# A helical minibinder against a BadM/Rrf2 regulator

The target, a BadM/Rrf2 family transcriptional regulator from *Thermanaerovibrio acidaminovorans*: MGNVIRFSEATSIALHACLLLSAPGAGRMTSGELASRIGASEAHLSKVVQHLTRAGILRSKSGPGGGVELAADPSRLKLLDVYEAMEGKSSKGGCPLGKGLCPFGGRCLFGGLMGRVEDQVLDFLARTTLGDFWKGERQFVD

The starting 68-residue minibinder: GESRRERYERRKRRVLIERLRQILREIREAAERVRNDPEARAFVREADEWLRQLIDFFESLLEILLNN

Structure prediction before any mutation:
């Protein structure tokens, strides 16, 4: 069974950080700048950045003048890519309530409502890129 | 006047805002149905928490677009 869609605080931080870094002209930002703009603790953001760097979504440079930047073209990075880096592969599994009360072929107390909501969320994440949030095309330079 | 590229960019932003508002509307409607379902009482808290988590996330995305 795959994971049910959930937005942990860490995943929300990850998505907001990547969105900020995808803005035209953003370049490299310090962890302090990112944490301030997101409204998250620098410690929590640092752990998220480390995770996303291991996943190849971000890259960082330590030391003076260092910071965080996107490691991939924001016009090709889906929101789902960032989500899955934080939460693991998502798939349509059992009921989001974790009880299996909405099994395929069985009776669901909500008539399949939760599954339909999950489908819509997955579709949005899979179809929307980081670049979709900003005007113009950001030139990605390695 | 507004160039062709500027018109395209404005339309793209409007479409994404509309998509976010639409998914928020649907999630909020689901949350209301859950809260109003007397037979689902045992799972109402869990369902509400999950739906609220989704609402919070998509509202934050919409705020990014509206503030930029």
């Amino acid at each position: 069974m795959g994971n049910v869609i959930r937005f942990s605080e860490a995943t929300s931080i990850a998505l907001h950080a990547c969105l900020l870094l995808s803005a035209p002209g953003a370049g490299r930002m310090t962890s302090g700048e990112l944490a301030s703009r997101i409204g998250a603790s620098e410690a929590h953001l640092s752990k998220v950045v480390q995770h996303l760097t291991r996943a190849g979504i971000l890259r960082s440079k330590s030391g003076p003048g260092g910071g965080v930047e996107l490691a991939a073209d924001p016009s090709r990075l889906k929101l789902l890519d960032v989500y899955e880096a934080m939460e693991g592969k998502s798939s349509k599994g059992g009921c989001p309530l974790g009880k299996g009360l909405c099994p395929f072929g069985g009776r669901c107390l909500f008539g399949g409502l939760m599954g339909r909501v999950e489908d819509q969320v997955l579709d949005f994440l899979a179809r929307t890129t980081l670049g979709d949030f900003w005007k113009g095309e950001r030139q990605f330079v390695d | 006047g507004e160039s062709r590229r500027e018109r395209y960019e404005r339309r793209k932003r409007r479409v994404l805002i509309e998509r976010l508002r639409q998914i928020l509307r649907e999630i909020r409607e689901a949350a209301e149905r859950v809260r109003n379902d007397p037979e689902a009482r045992a799972f109402v808290r869990e369902a509400d928490e999950w739906l609220r988590q989704l609402i919070d996330f998509f509202e934050s995305l919409l705020e990014i677009l509206l503030n930029n």

The binder's two helices lay across a largely hydrophobic site. It ran from the target's Leu97 and Phe110, along the helix bearing Met114, Val121 and Phe124, to Phe133 and Trp134, with Phe7 and His16 on one flank. All structures, and all gains, losses and ties, were computed rather than measured. Each candidate carried substitutions in the binder and was compared with the incumbent, the best design up to that point.

## The second helix and the binder's tail

Glu26Gln with Asn68Phe gave what was likely a poorer binder than the starting design. Gln26 hydrogen-bonded to target Gln120, which glutamate had only rested against, while Phe68 kept asparagine's contact with target Trp134. Binder Leu54 lost target Val121. Neither substitution could be blamed individually.

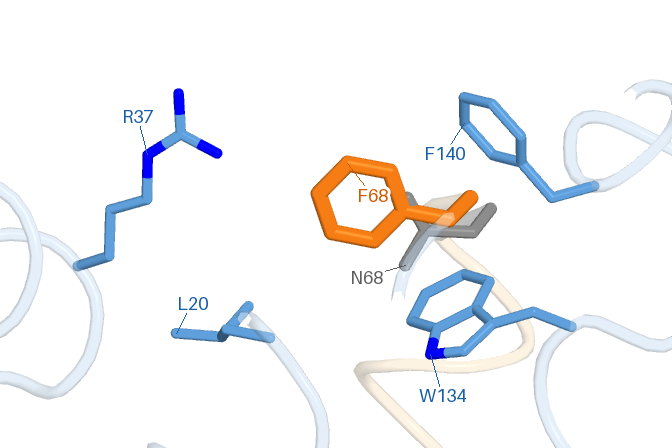
Asn68Phe near target Trp134 and Phe140, with the old side chain gray, the new one orange and target residues blue. These views use one predicted model apiece and draw its polar contacts as dashes; the text goes by what most predictions agree on, which may be fewer bonds.

Leu61Lys pushed predicted binding sharply downward. Lysine kept leucine's contact with target Phe133 and reached target Leu19, but placing a charge among these nonpolar groups probably cost more than the packing repaid. Binder Glu9 also lost its hold on target Lys135 and Gly136.

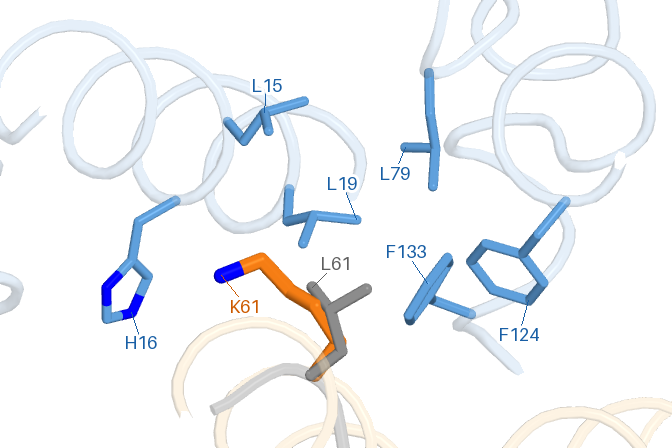
Leu61Lys among target Leu15, His16, Leu19, Phe124 and Phe133.

For the Glu46Lys variant, expected binding was far weaker than the incumbent's. Glutamate had only grazed target Leu97 and Lys99; lysine grazed Leu97 alone, and binder Phe43 lost target Lys99. Such light contacts hardly explained the drop, though replacing an acid with a base near that target lysine may have been electrostatically costly.

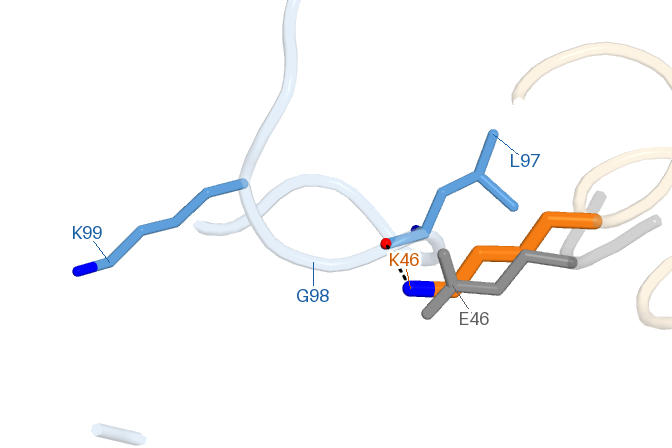
Glu46Lys beside target Leu97, Gly98 and Lys99.

With Asn68Gln, predicted affinity improved, and the candidate became the incumbent. Glutamine still lay against target Trp134 and added a hydrogen bond to the backbone of target Phe133. Its extra methylene probably brought the amide within reach of a bond that the phenylalanine side chain could not have made.

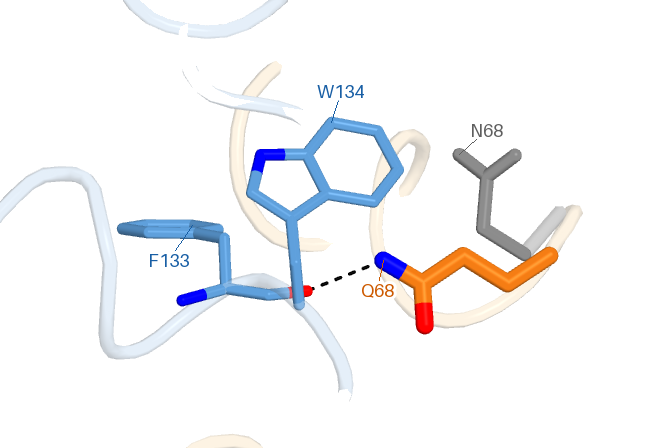
Asn68Gln beside target Phe133 and Trp134.

Ala47Leu with Gln53Glu yielded a likely better binder, and both were carried forward. Alanine had touched target Leu97 and Phe110; leucine also reached Pro96 and Met114, apparently filling a hydrophobic hollow. Glu53 preserved glutamine's packing and backbone hydrogen bond with target Phe7 and added a salt bridge to target Arg6. This candidate alone could not apportion the credit.

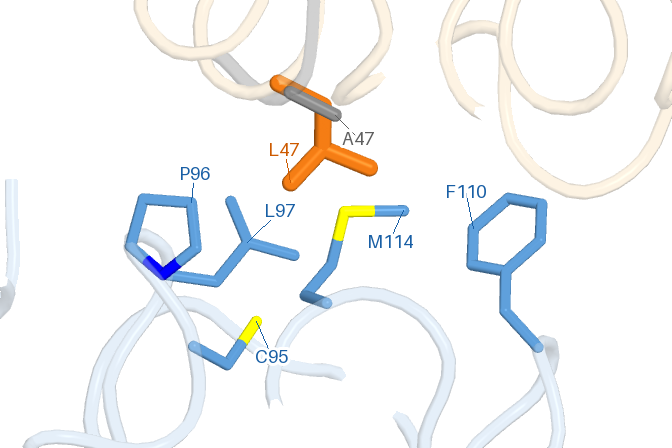
Ala47Leu among target Pro96, Leu97, Phe110 and Met114.

## The two ends of the site

Glu9Asp left predicted binding about where it was, and the incumbent stayed. The shorter acid still touched target Lys135 but lost the hydrogen bond to the backbone of target Gly136, suggesting that this peripheral bond contributed little.

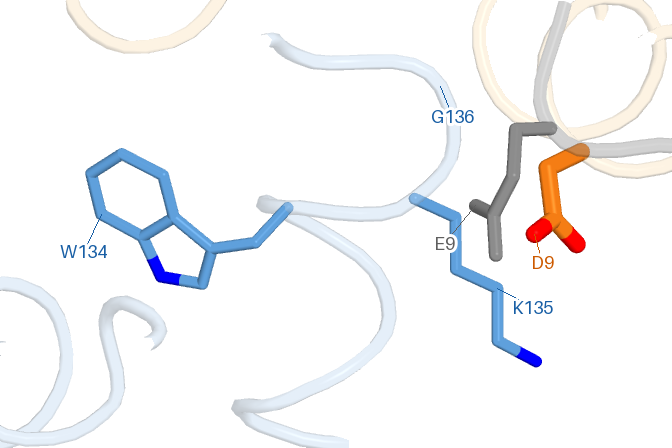
Glu9Asp near target Trp134, Lys135 and Gly136.

The Phe43Trp and Leu47Ala variant was expected to bind more weakly than the incumbent. Trp43 kept target Leu97 and exchanged Pro103 for Lys99 and Phe110. Ala47 retained only target Leu97, giving up Pro96, Phe110 and Met114. Emptying the hollow was a plausible cause, although tryptophan may have shared the responsibility.

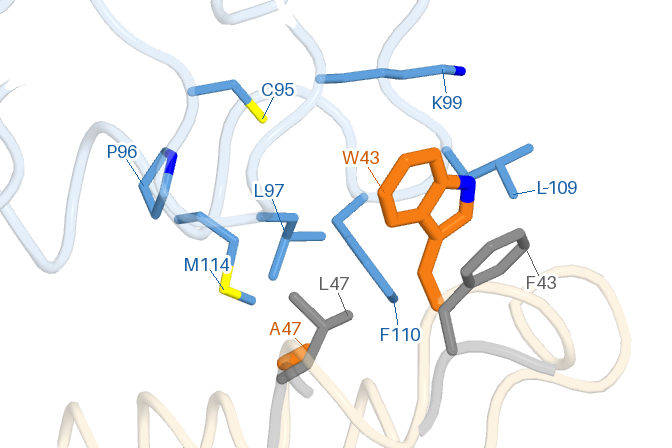
Leu47Ala and Phe43Trp near target Pro96, Leu97, Lys99, Phe110 and Met114.

With Arg5Tyr and Phe57Tyr, predicted affinity showed no real departure from the incumbent, which was retained. Arg5 had lacked a stable partner, whereas Tyr5 hydrogen-bonded to the backbone of target Gly136. Tyr57 kept target Phe7 and Leu15 but lost His16, as did binder Ser60. These changes may have cancelled, or each mattered little.

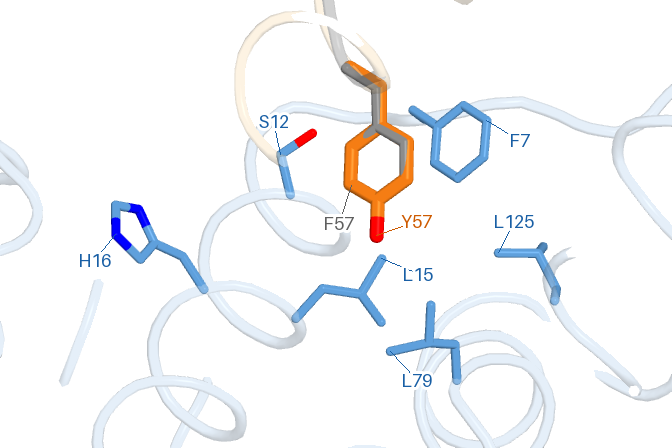
Phe57Tyr among target Phe7, Ser12, Leu15 and His16.

Tyr8Arg produced a binder likely on par with the incumbent and was not kept. Neither side chain held a lasting contact with the target, which probably explained why exchanging an aromatic ring for a charge made so little difference.

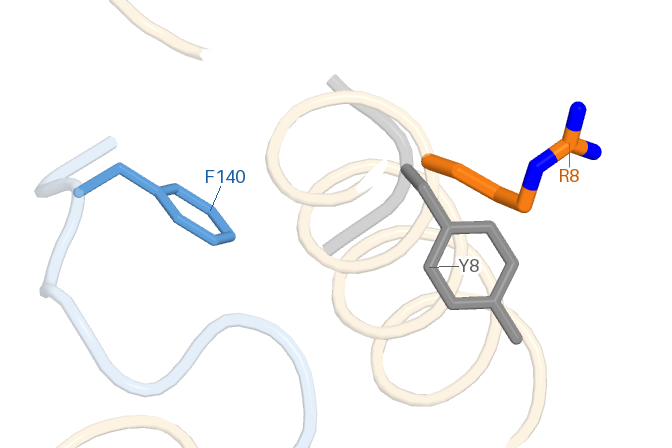
Tyr8Arg with target Phe140.

## The central face and its margins

Leu16Phe with Arg19Lys drove predicted binding steeply downward. Phe16 kept target Phe124 and Phe133, trading Asp132 for Thr128. Arginine had lain against target Phe124 and hydrogen-bonded to Thr128, but Lys19 found no steady partner. Binder Ile23 shifted from target Gln120 and Val121 to Phe124. Either the bulkier ring or the missing guanidinium group could have unsettled the first helix.

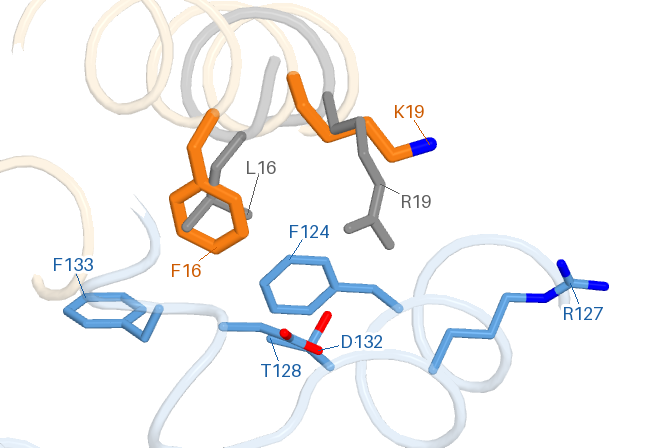
Leu16Phe and Arg19Lys near target Phe124, Thr128, Asp132 and Phe133.

For Glu53Asn, expected binding matched that of the incumbent, which stayed. Asparagine gave up the salt bridge to target Arg6 while keeping the packing and backbone hydrogen bond with target Phe7. The salt bridge therefore seemed dispensable, pointing indirectly to Leu47 as the larger contributor to the earlier paired gain.

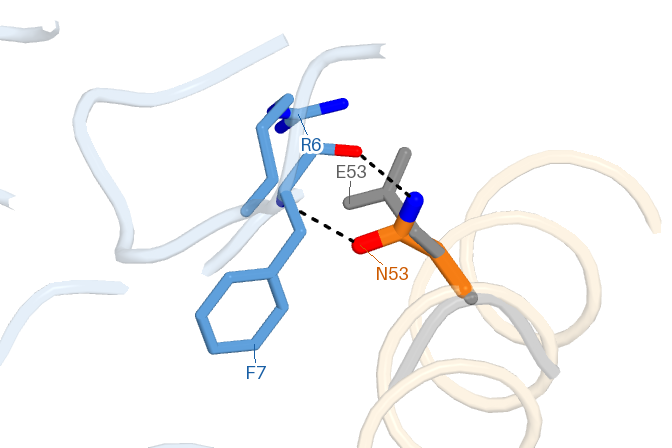
Glu53Asn beside target Arg6 and Phe7.

With Leu51Arg, predicted affinity declined. Leucine had rested on target Met114, whereas arginine made no persistent contact, and binder Ile23 lost target Gln120 and Val121. A long, charged side chain was probably ill suited to this nonpolar stretch.

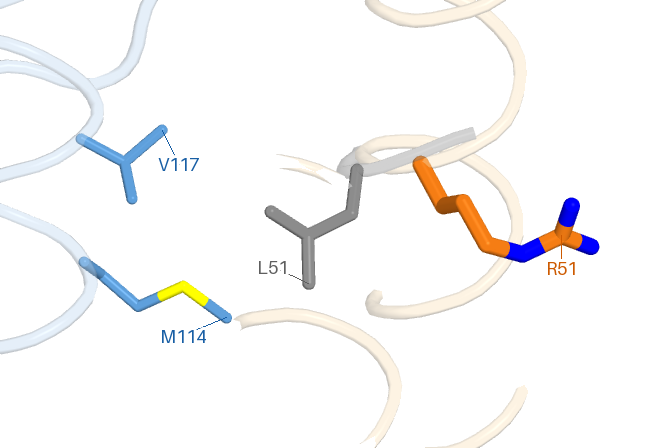
Leu51Arg near target Met114 and Val117.

Leu61Met gave a binder likely on par with the incumbent and was not adopted. Methionine kept target Phe133 and added His16 and Leu19, while binder Arg19 exchanged target Thr128 for Gln120 and Asp123. Lysine had also reached target Leu19, so its penalty probably came from charge more than length.

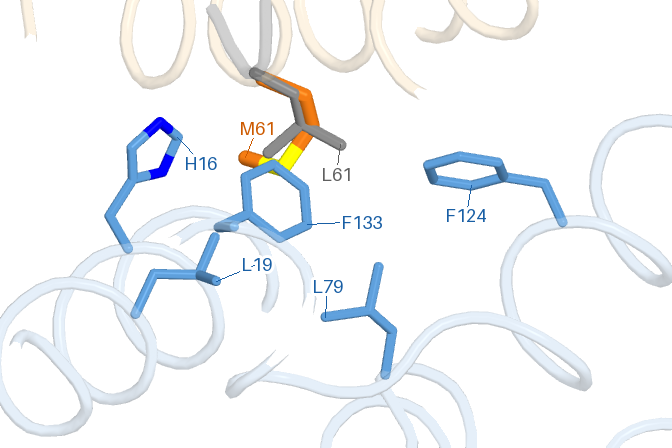
Leu61Met among target His16, Leu19, Phe124 and Phe133.

Arg19Pro with Glu46Met sent predicted binding far downward. Pro19 only brushed target Phe124 and Arg127 and lost the hydrogen bond to Thr128; lacking a backbone NH, it may also have distorted the first helix. Met46 extended glutamate's contact with target Leu97 to Met1 and Leu101, but removed the acid, as lysine had. Either substitution could have contributed.

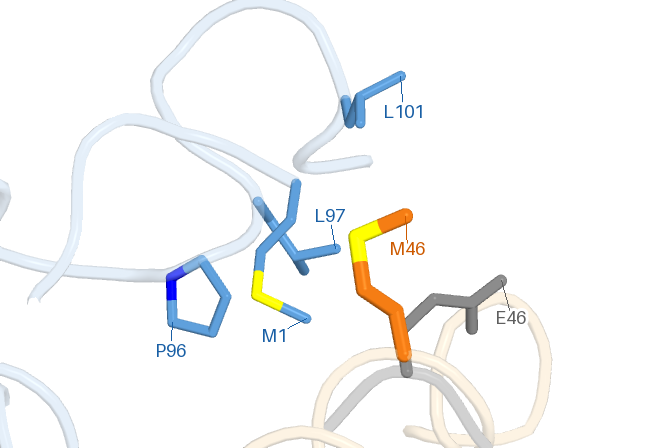
Glu46Met near target Met1, Pro96, Leu97 and Leu101.

## The aromatic contacts

The Leu16Trp and Trp50Phe variant was expected to bind far more weakly, and its placement on the target was too uncertain to assign contacts. In the incumbent, Leu16 lay against target Phe124, Asp132 and Phe133. Trp50 spanned target Met1, Val4, Pro96, Met114, Val117 and Glu118 and hydrogen-bonded to the Ile5 backbone. Phenylalanine lacked the indole NH for such a bond, and tryptophan may have fitted poorly at position 16, but these effects were not separated.

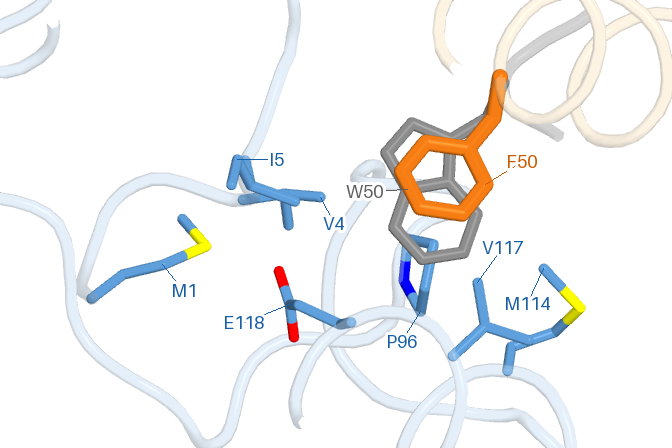
Trp50Phe among target Val4, Ile5, Pro96, Met114, Val117 and Glu118.

With Leu16Ile and Phe57His, predicted affinity fell far below the incumbent's. The β-branched Ile16 kept target Phe124 but lost Asp132 and Phe133. The smaller, more polar His57 kept target Phe7 but lost Leu15 and His16. Binder Gln68 also lost its backbone hydrogen bond. Thinner packing at either position could have been responsible.

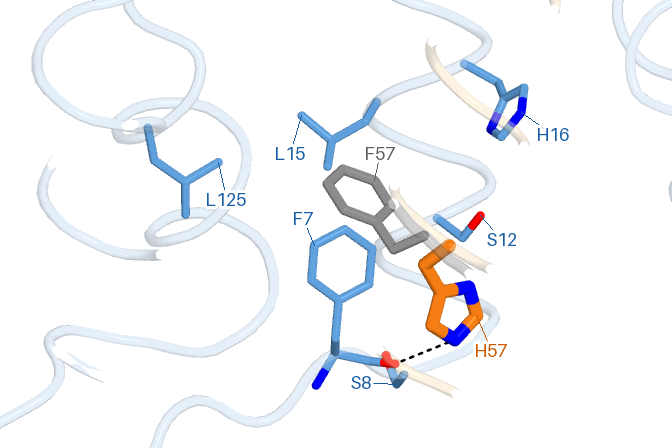
Phe57His among target Phe7, Ser12, Leu15 and His16.

Phe43Glu with Leu61Met gave a binder likely on par with the incumbent, and neither was kept. Glu43 retained target Leu97 but lost Pro103, while Met61 again added target His16 and Leu19 to Phe133. Since Leu61Met alone had been neutral, the ring at position 43 appeared dispensable.

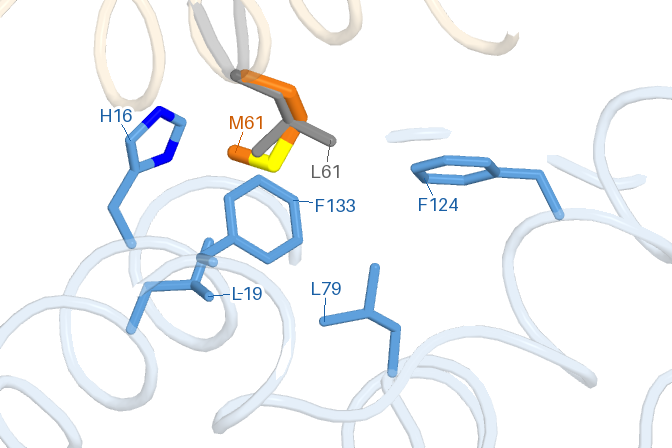
Leu61Met among target His16, Leu19, Leu79, Phe124 and Phe133.

## The resulting complex

The best design combined Ala47Leu, Gln53Glu and Asn68Gln. It was predicted to bind far better than the starting design, with a confidently modelled interface.

Its sequence: GESRRERYERRKRRVLIERLRQILREIREAAERVRNDPEARAFVRELDEWLRELIDFFESLLEILLNQ

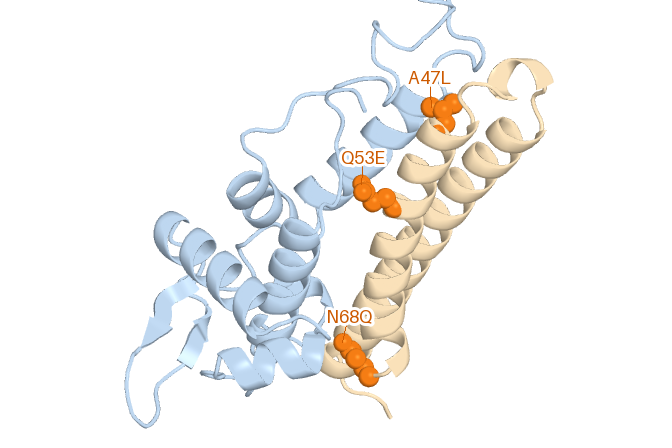
The whole complex, with the target pale blue, the binder pale orange and side chains that differ from the start as orange spheres.

## What the target asked of a binder

The predictions favored a continuous nonpolar face on the second helix: leucine at 47 for the hollow between target Pro96, Leu97, Phe110 and Met114, leucine at 51 against target Met114, and leucine or methionine at 61 against target Phe133. They also favored glutamine at 68, which reached the target backbone, and retaining glutamate at 46.

Leu16, Arg19 and Trp50 of the binder appeared worth preserving, as did phenylalanine or tyrosine at 57, although these positions were only varied in pairs. Position 53 accepted glutamate or asparagine, both bonding to the backbone of target Phe7, and there was some latitude at binder positions 5, 8, 9 and 43.

The clearest things to avoid were the positive charges tried at 46, 51 and 61, with proline inside the first helix also suspect. Additional contacts alone did not ensure a predicted gain; the favored designs kept the hydrophobic center intact and placed polar bonds at its edges.